# A nanobody against a Bosea recombinase-domain protein

The target is the resolvase/invertase-type recombinase catalytic domain-containing protein from Bosea.

Target sequence: MTVYQVKAFTRTSKENKRAASAAEALRLFREMQTGSGVTSCAVFQKGVLVSQSELERAANREQNLRA

Starting nanobody (VHH), numbered sequentially like the target: EVQLLESGGGEVQPGGSLRLSCAASGFTISDYAMSWYRQAPGKQREWVSTIKPNGRIYYAESVKGRFTISRDNAKNTLYLQMSSLRAEDTAVYYCAAGDDGYITLLFPHEEAMKYWGQGTLVTVKP

Folding the sequences together gives this model.
Amino acid sequence: MTVYQVKAFTRTSKENKRAASAAEALRLFREMQTGSGVTSCAVFQKGVLVSQSELERAANREQNLRA
Amino acid sequence: EVQLLESGGGEVQPGGSLRLSCAASGFTISDYAMSWYRQAPGKQREWVSTIKPNGRIYYAESVKGRFTISRDNAKNTLYLQMSSLRAEDTAVYYCAAGDDGYITLLFPHEEAMKYWGQGTLVTVKP
């Protein structure tokens, strides 16, 4: 099971949530980035930043494996 | 291989001007939120300016009106034109690239940046 971390940053705080899948990480990312005062929001896997395109591709692979 | 290579740093007198360049390879800068950060001796790295893919530009208040961010997409190069320089502008200047979707407002956190240059030193003489 792969664990992602979704971090949302304001000027004064950082919020961090975990996701068990790329699809869940995308959902959290889209939700958290709309929070009040959020200046940036990023997704990490094992402390390494994952690009949005890499995350989207990973989510697509998850769907294909369920087929 | 992705690389960001800054240049153009040096010594300058107060009130002077410098233009920093950041040559990118391995990706297209117009697809990323491109930013400048700086780190003065003994201080934390701070955000300076960002230019987004759609051309929208943001500045830290401390540099607004004195610094101009720009890019040349044909040369895949980011620039920072600095004028009216002050002693407090002395720092190592870094360029950084982040996913456009990851950068929402002013003061993007450095953890949201994917690629970093090695930095170029700007010294404004007292």

Every structure and every binding outcome here is a computed prediction, not a measurement.

## CDR3 along the target's strands

Could T104S boost the binder's affinity for the target? No, it is predicted to reduce binding. In the binder's CDR3 loop, Thr104 rests against target Thr39, a strand residue, and their backbones are hydrogen bonded. Serine keeps the hydroxyl but lacks the methyl group, and this design cannot be placed reliably on the target. Threonine's branched side chain may supply packing and help keep the backbone extended. The starting design remains the parent, the best design so far and the one to receive the next edit.

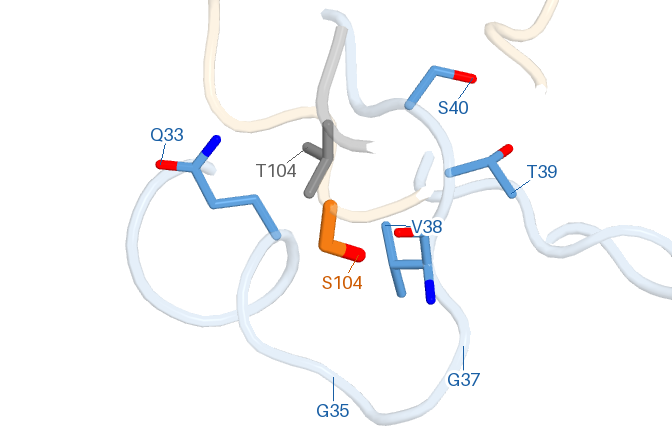
T104S laid onto the parent's pose, with the old side chain gray, the new one orange and target residues, including Val38, Thr39 and Ser40, blue. The close-ups each come from a single predicted structure, whose polar contacts are dashed; some don't hold up in repeat predictions, and the text doesn't count them.

May I ask whether Y102F is bad news for binding? Yes, the prediction is bad news. Binder Tyr102 nestles among target Phe29, Cys41, Ala42, Val43, Leu49, Ser51 and Gln52, pairing its backbone with that of Cys41. Its hydroxyl hydrogen bonds to the backbone of target Val50 and Gln52. Phenylalanine lacks only that hydroxyl, yet the design finds no dependable binding position, which suggests that these polar bonds anchor the ring.

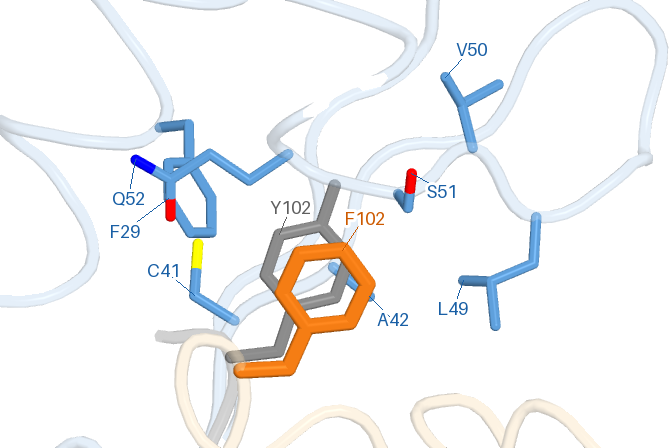
Y102F with target Phe29, Cys41, Ala42 and Leu49 through Gln52.

What's the binding verdict on F107W? Indifferent: no real change is predicted, and the edit is not kept. Binder Phe107 lies against Arg11 in a target loop while its backbone hydrogen bonds to target Thr39, and tryptophan does the same. Either aromatic face can suit arginine's flat, charged end, and the larger ring seems to add nothing.

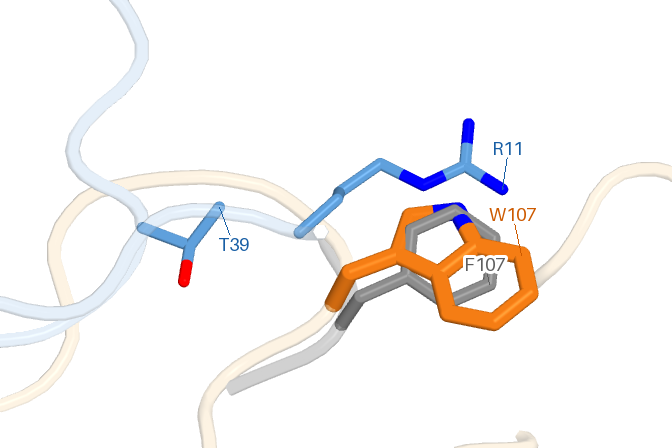
F107W with target Arg11 and Thr39.

How should E111Q rank against the parent? Below it in predicted binding. Binder Glu111 forms salt bridges with target Lys7 and Lys14 and leans on Phe9, all strand residues. Glutamine has nearly the same shape but no charge, and the design's placement becomes uncertain. These lysines apparently call for a negative partner.

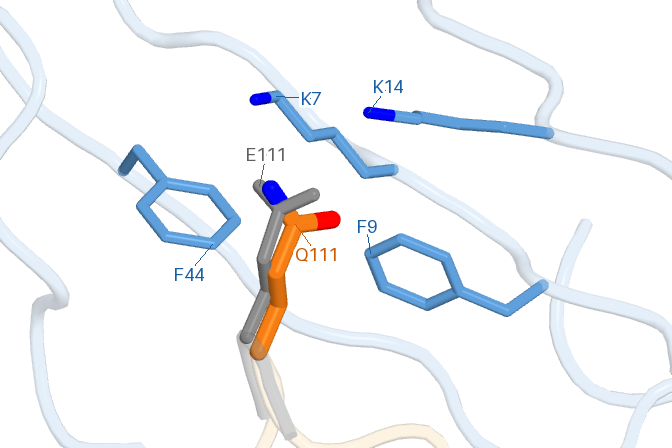
E111Q laid onto the parent's pose, with target Lys7, Phe9, Lys14 and Phe44.

## The end of CDR3, beside target Leu49

A quick question: does M113F make the nanobody bind better? Yes, predicted binding goes up greatly, and this design becomes the parent. Binder Met113 only grazes Leu49 in a target loop, and so does phenylalanine, so the contacts do not explain the gain. One possibility is that the stiffer aromatic side chain supports CDR3 in its bound shape.

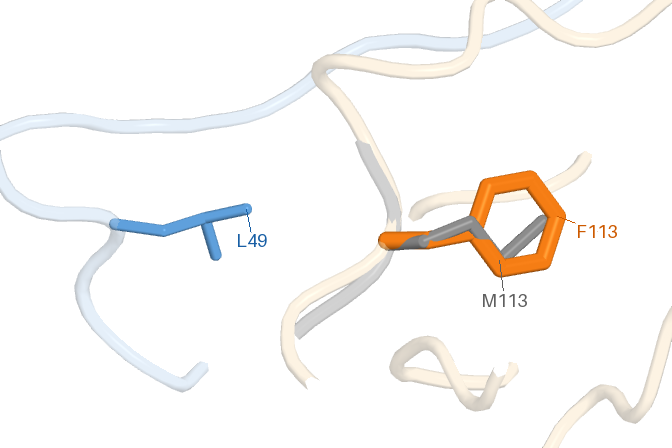
M113F with target Leu49.

Could K114R boost affinity? Yes, it is predicted to, and the edit is carried forward. In the parent, binder Lys114 makes a salt bridge with Glu54 on a target helix. Arginine keeps that bridge, lies against target Leu49 and hydrogen bonds to its backbone. Nearby, binder Tyr102 gains packing with target Val50 and Ser51, while binder Asp99 loses its packing with Ser51. Arginine's broad tip plausibly helps by reaching the acid and the neighboring loop together.

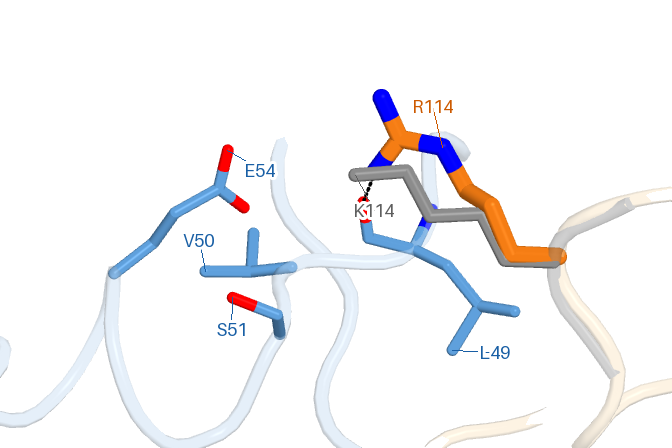
K114R with target Leu49, Val50, Ser51 and Glu54.

## The rim of the interface and beyond

Is L106G bad news for binding? No, it is good news in the prediction, and Gly106 joins Phe113 and Arg114 in the parent. This CDR3 position has only a glancing contact with target Thr39 before and after, so no new contact accounts for the gain. Glycine allows backbone angles that other residues resist, which may ease the loop's path between binder Leu105 and Phe107.

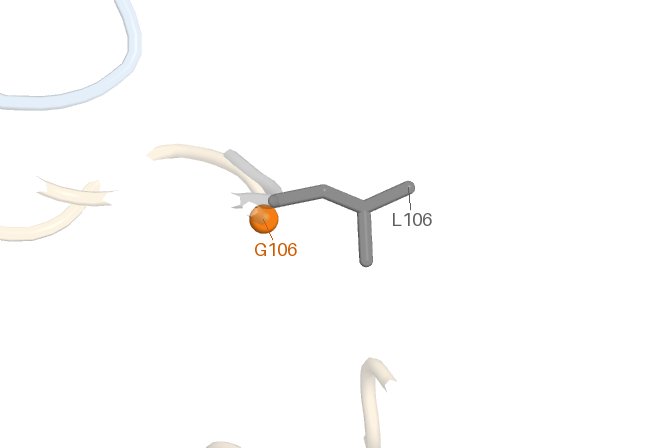
L106G, with no target residue close enough to be drawn.

What's the verdict on G106T, at the same position? Unfavorable: weaker binding is predicted, so glycine stays. Threonine brushes target Thr39 just as lightly, leaving the contacts uninformative. Both a large nonpolar residue and a smaller polar one rank below glycine here, which fits a need for backbone freedom or a shortage of room within the loop.

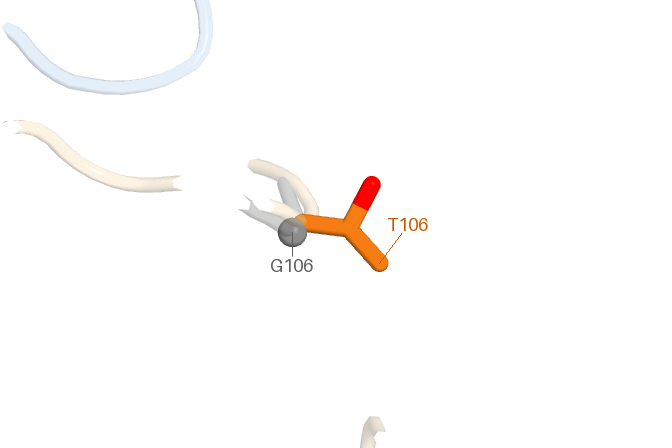
G106T, with no target residue in drawing range.

Where should P53T rank against the parent? Level with it in computed binding, so proline stays. Binder position 53 belongs to CDR2, and neither residue makes lasting contact with the target. Replacing proline frees the backbone and adds a hydroxyl, but apparently in a place where neither matters much to the interface.

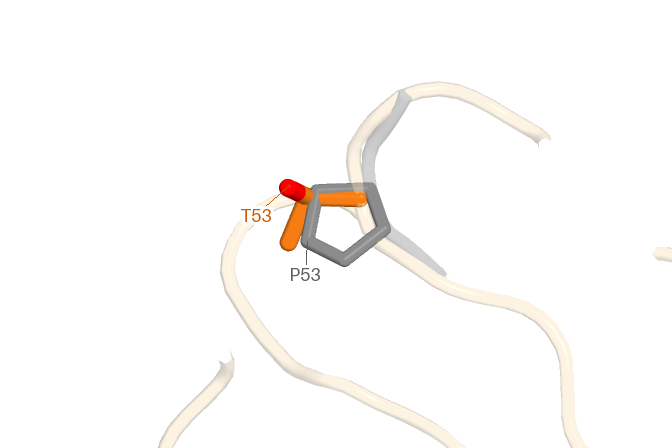
P53T, with no target residue near enough to show.

Does F113M, which restores the starting residue, make the nanobody bind better? No, it is predicted to bind worse. Once again, either side chain only skims target Leu49, and the contacts offer no reason. What we learn is that phenylalanine's advantage persists with Arg114 and Gly106 in the binder, so Phe113 stays.

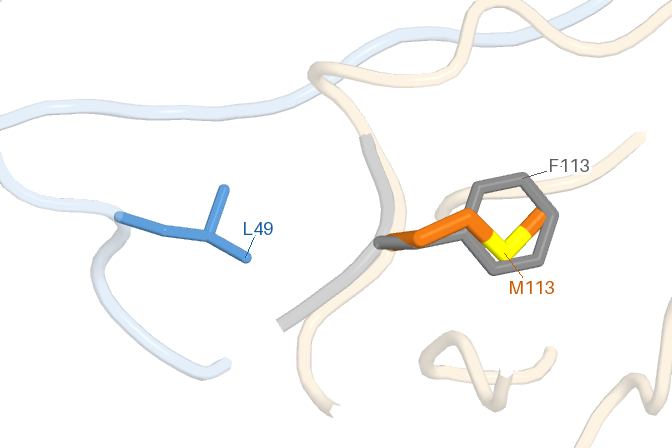
F113M with target Leu49.

## Around target Ala42 and the base of CDR3

Could Y102W boost affinity? No, it is expected to reduce binding sharply. Tryptophan keeps the backbone pairing with target Cys41 and a hydrogen bond to the Val50 backbone, but loses tyrosine's bond to Gln52. It gains packing with target Val43 and gives up packing with Cys41, Val50 and Ser51. Elsewhere, binder Gly101 loses its backbone hydrogen bond to target Gln33, and binder Arg114 no longer rests on Leu49. The bulkier ring seems to fit this site poorly and unsettle its neighbors.

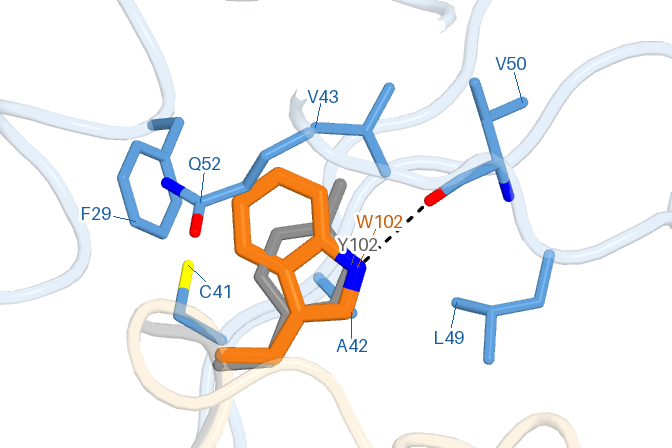
Y102W with target Phe29, Cys41, Ala42, Val43, Leu49, Val50 and Gln52.

Would you expect A112L to be bad news for binding? It is very bad news, by prediction. Binder Ala112 sits just within reach of target Ser40, Ala42 and Leu49, and with leucine there, no trustworthy arrangement of the complex emerges. Light contact need not mean spare room: alanine's methyl group may occupy a gap too shallow for leucine.

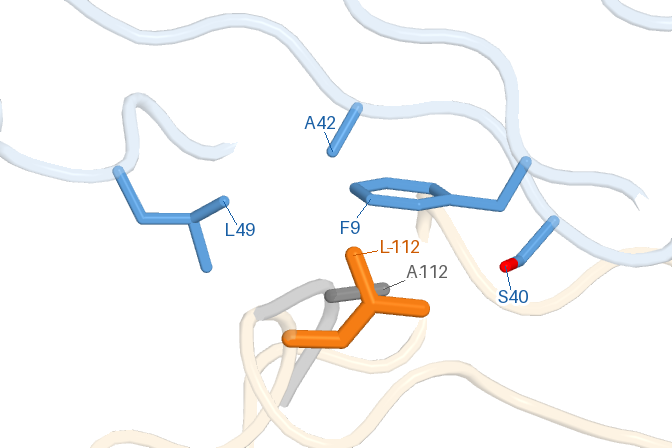
A112L with target Phe9, Ser40, Ala42 and Leu49.

What's the binding verdict on G98A? Indifferent: the modelled binding hardly changes, and the parent stands. Binder position 98, near the start of CDR3, has no consistent contact with the target as either glycine or alanine. The loop seems to accept a methyl group here, so the preference for glycine at 106 is no rule for the whole loop.

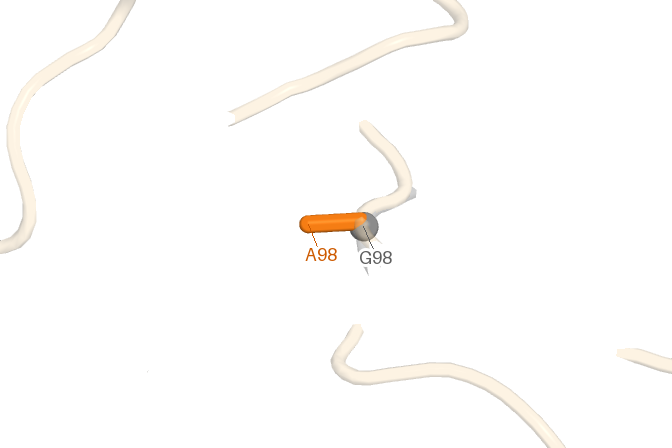
G98A, with no target residue close enough to appear.

## Target Arg11 and the strand from Thr39 to Ala42

How should F107L rank against the parent? Below it in predicted binding. Like binder Phe107, leucine sits against target Arg11 and keeps the backbone hydrogen bond to Thr39, so the partners alone do not explain the drop. Since tryptophan is tolerated, a reasonable inference is that arginine prefers a flat ring to a branched aliphatic group.

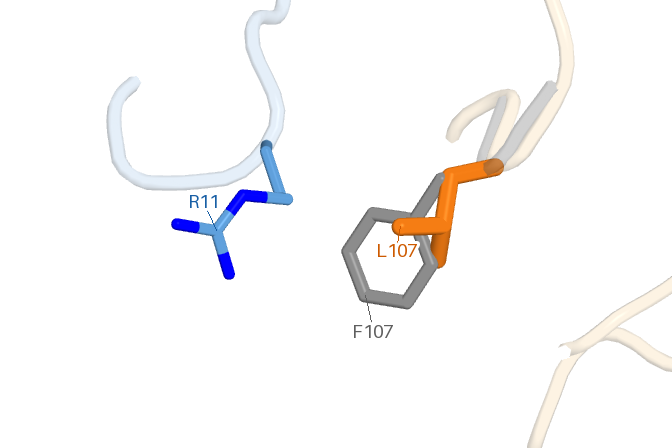
F107L with target Arg11.

Quickly, does L105S make the nanobody bind better? No, predicted binding stays about the same, and leucine is retained. Binder Leu105 both presses against target Thr39 and hydrogen bonds to it, backbone to backbone. Serine loses the packing but keeps the bond, suggesting that this position works mainly through its backbone. Compare binder position 104 next door, where serine is not tolerated.

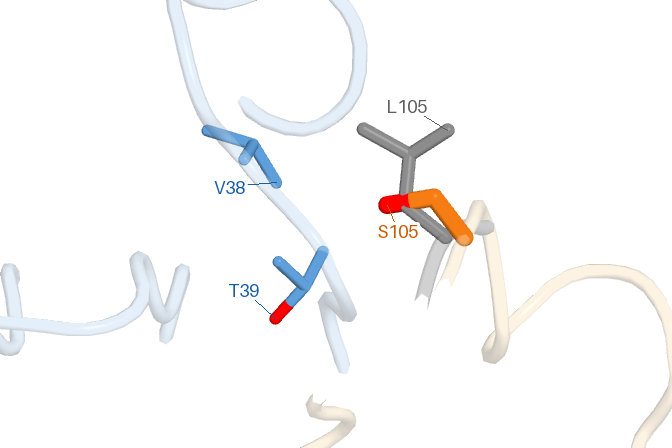
L105S with target Val38 and Thr39.

Could F107H boost affinity? No, binding is predicted to stay level, and Phe107 remains. Histidine preserves both the contact with target Arg11 and the backbone hydrogen bond to Thr39. It is smaller and more polar than phenylalanine, yet it substitutes where leucine falls short. That points to the aromatic ring, more than hydrophobicity, as the useful feature.

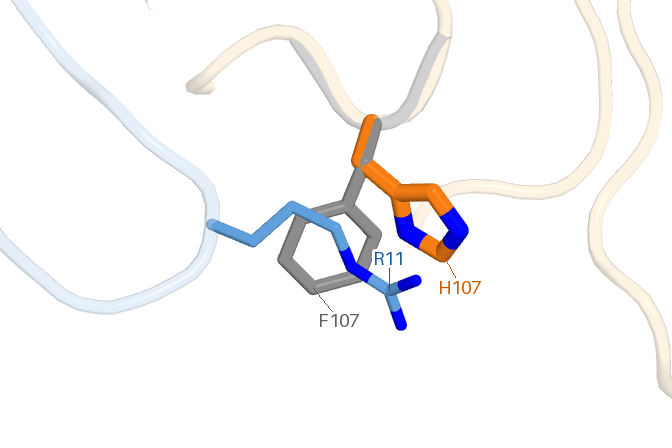
F107H with target Arg11.

May I ask whether F107K is bad news for binding? Yes, the predicted loss is large. The binder's backbone still bonds to target Thr39, but the ring that lay against Arg11 gives way to a positive charge close to the arginine's own. Repulsion, added to the loss of the ring, would explain why lysine costs more than leucine.

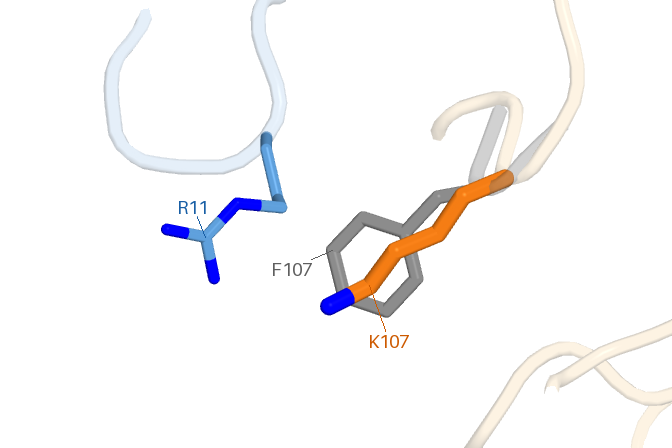
F107K with target Arg11.

What's the verdict on A112Y? Unfavorable: far weaker binding is predicted. Where binder Ala112 lightly meets target Ser40, Ala42 and Leu49, tyrosine leaves the design without a reliable placement. An aliphatic and an aromatic replacement both fare badly here, so size is the likely problem, with either one holding the loop away from the target's strand.

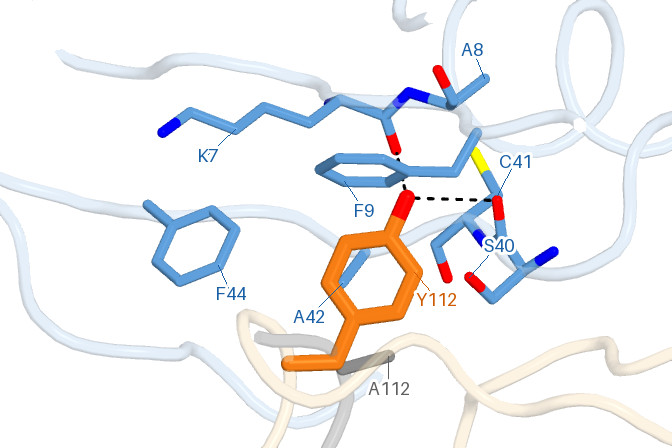
A112Y with target Lys7 through Phe9, Ser40 through Ala42, and Phe44.

## The whole interface

The best design overall carries M113F, K114R and L106G. It ranks far above the start in predicted binding, and its interface is modelled with confidence. Its Arg114 keeps the salt bridge to target Glu54 and the packing against Leu49, though the hydrogen bond to the Leu49 backbone is no longer seen.

Its sequence: EVQLLESGGGEVQPGGSLRLSCAASGFTISDYAMSWYRQAPGKQREWVSTIKPNGRIYYAESVKGRFTISRDNAKNTLYLQMSSLRAEDTAVYYCAAGDDGYITLGFPHEEAFRYWGQGTLVTVKP

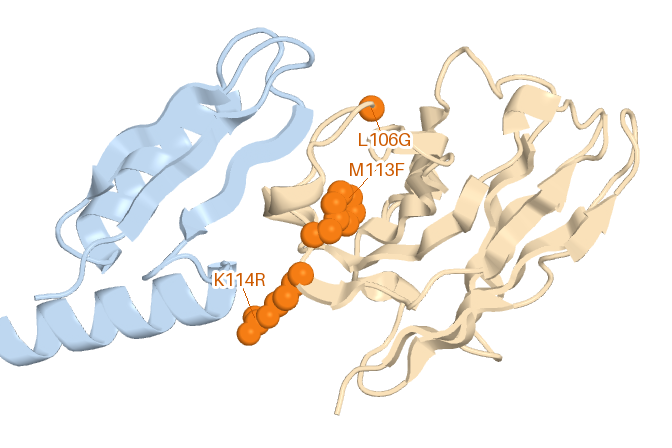
The whole final complex, with the target pale blue, the binder pale orange and the side chains that differ from the start as orange spheres.

So what does this target want from a binder? The predictions favor a CDR3 whose backbone hydrogen bonds along target Thr39 to Cys41, through binder positions 102, 104, 105, 107 and 109. On that frame they favor tyrosine at 102, with its hydroxyl reaching the target's backbone, and threonine at 104. They favor an aromatic ring at 107 against target Arg11, a negative charge at 111 for target Lys7 and Lys14, and arginine at 114 for target Glu54. Binder Asp99, Gly101 and His109 also make contacts, but no edit tests them.

Positions with little direct contact matter too: the predictions prefer glycine at 106, alanine at 112 and phenylalanine at 113, while they are indifferent to the edits tried at 53, 98 and 105. They weigh against trimming Tyr102 or Thr104, neutralizing Glu111 or placing leucine at 107, and most heavily against tryptophan at 102, a positive charge at 107 and bulk at 112.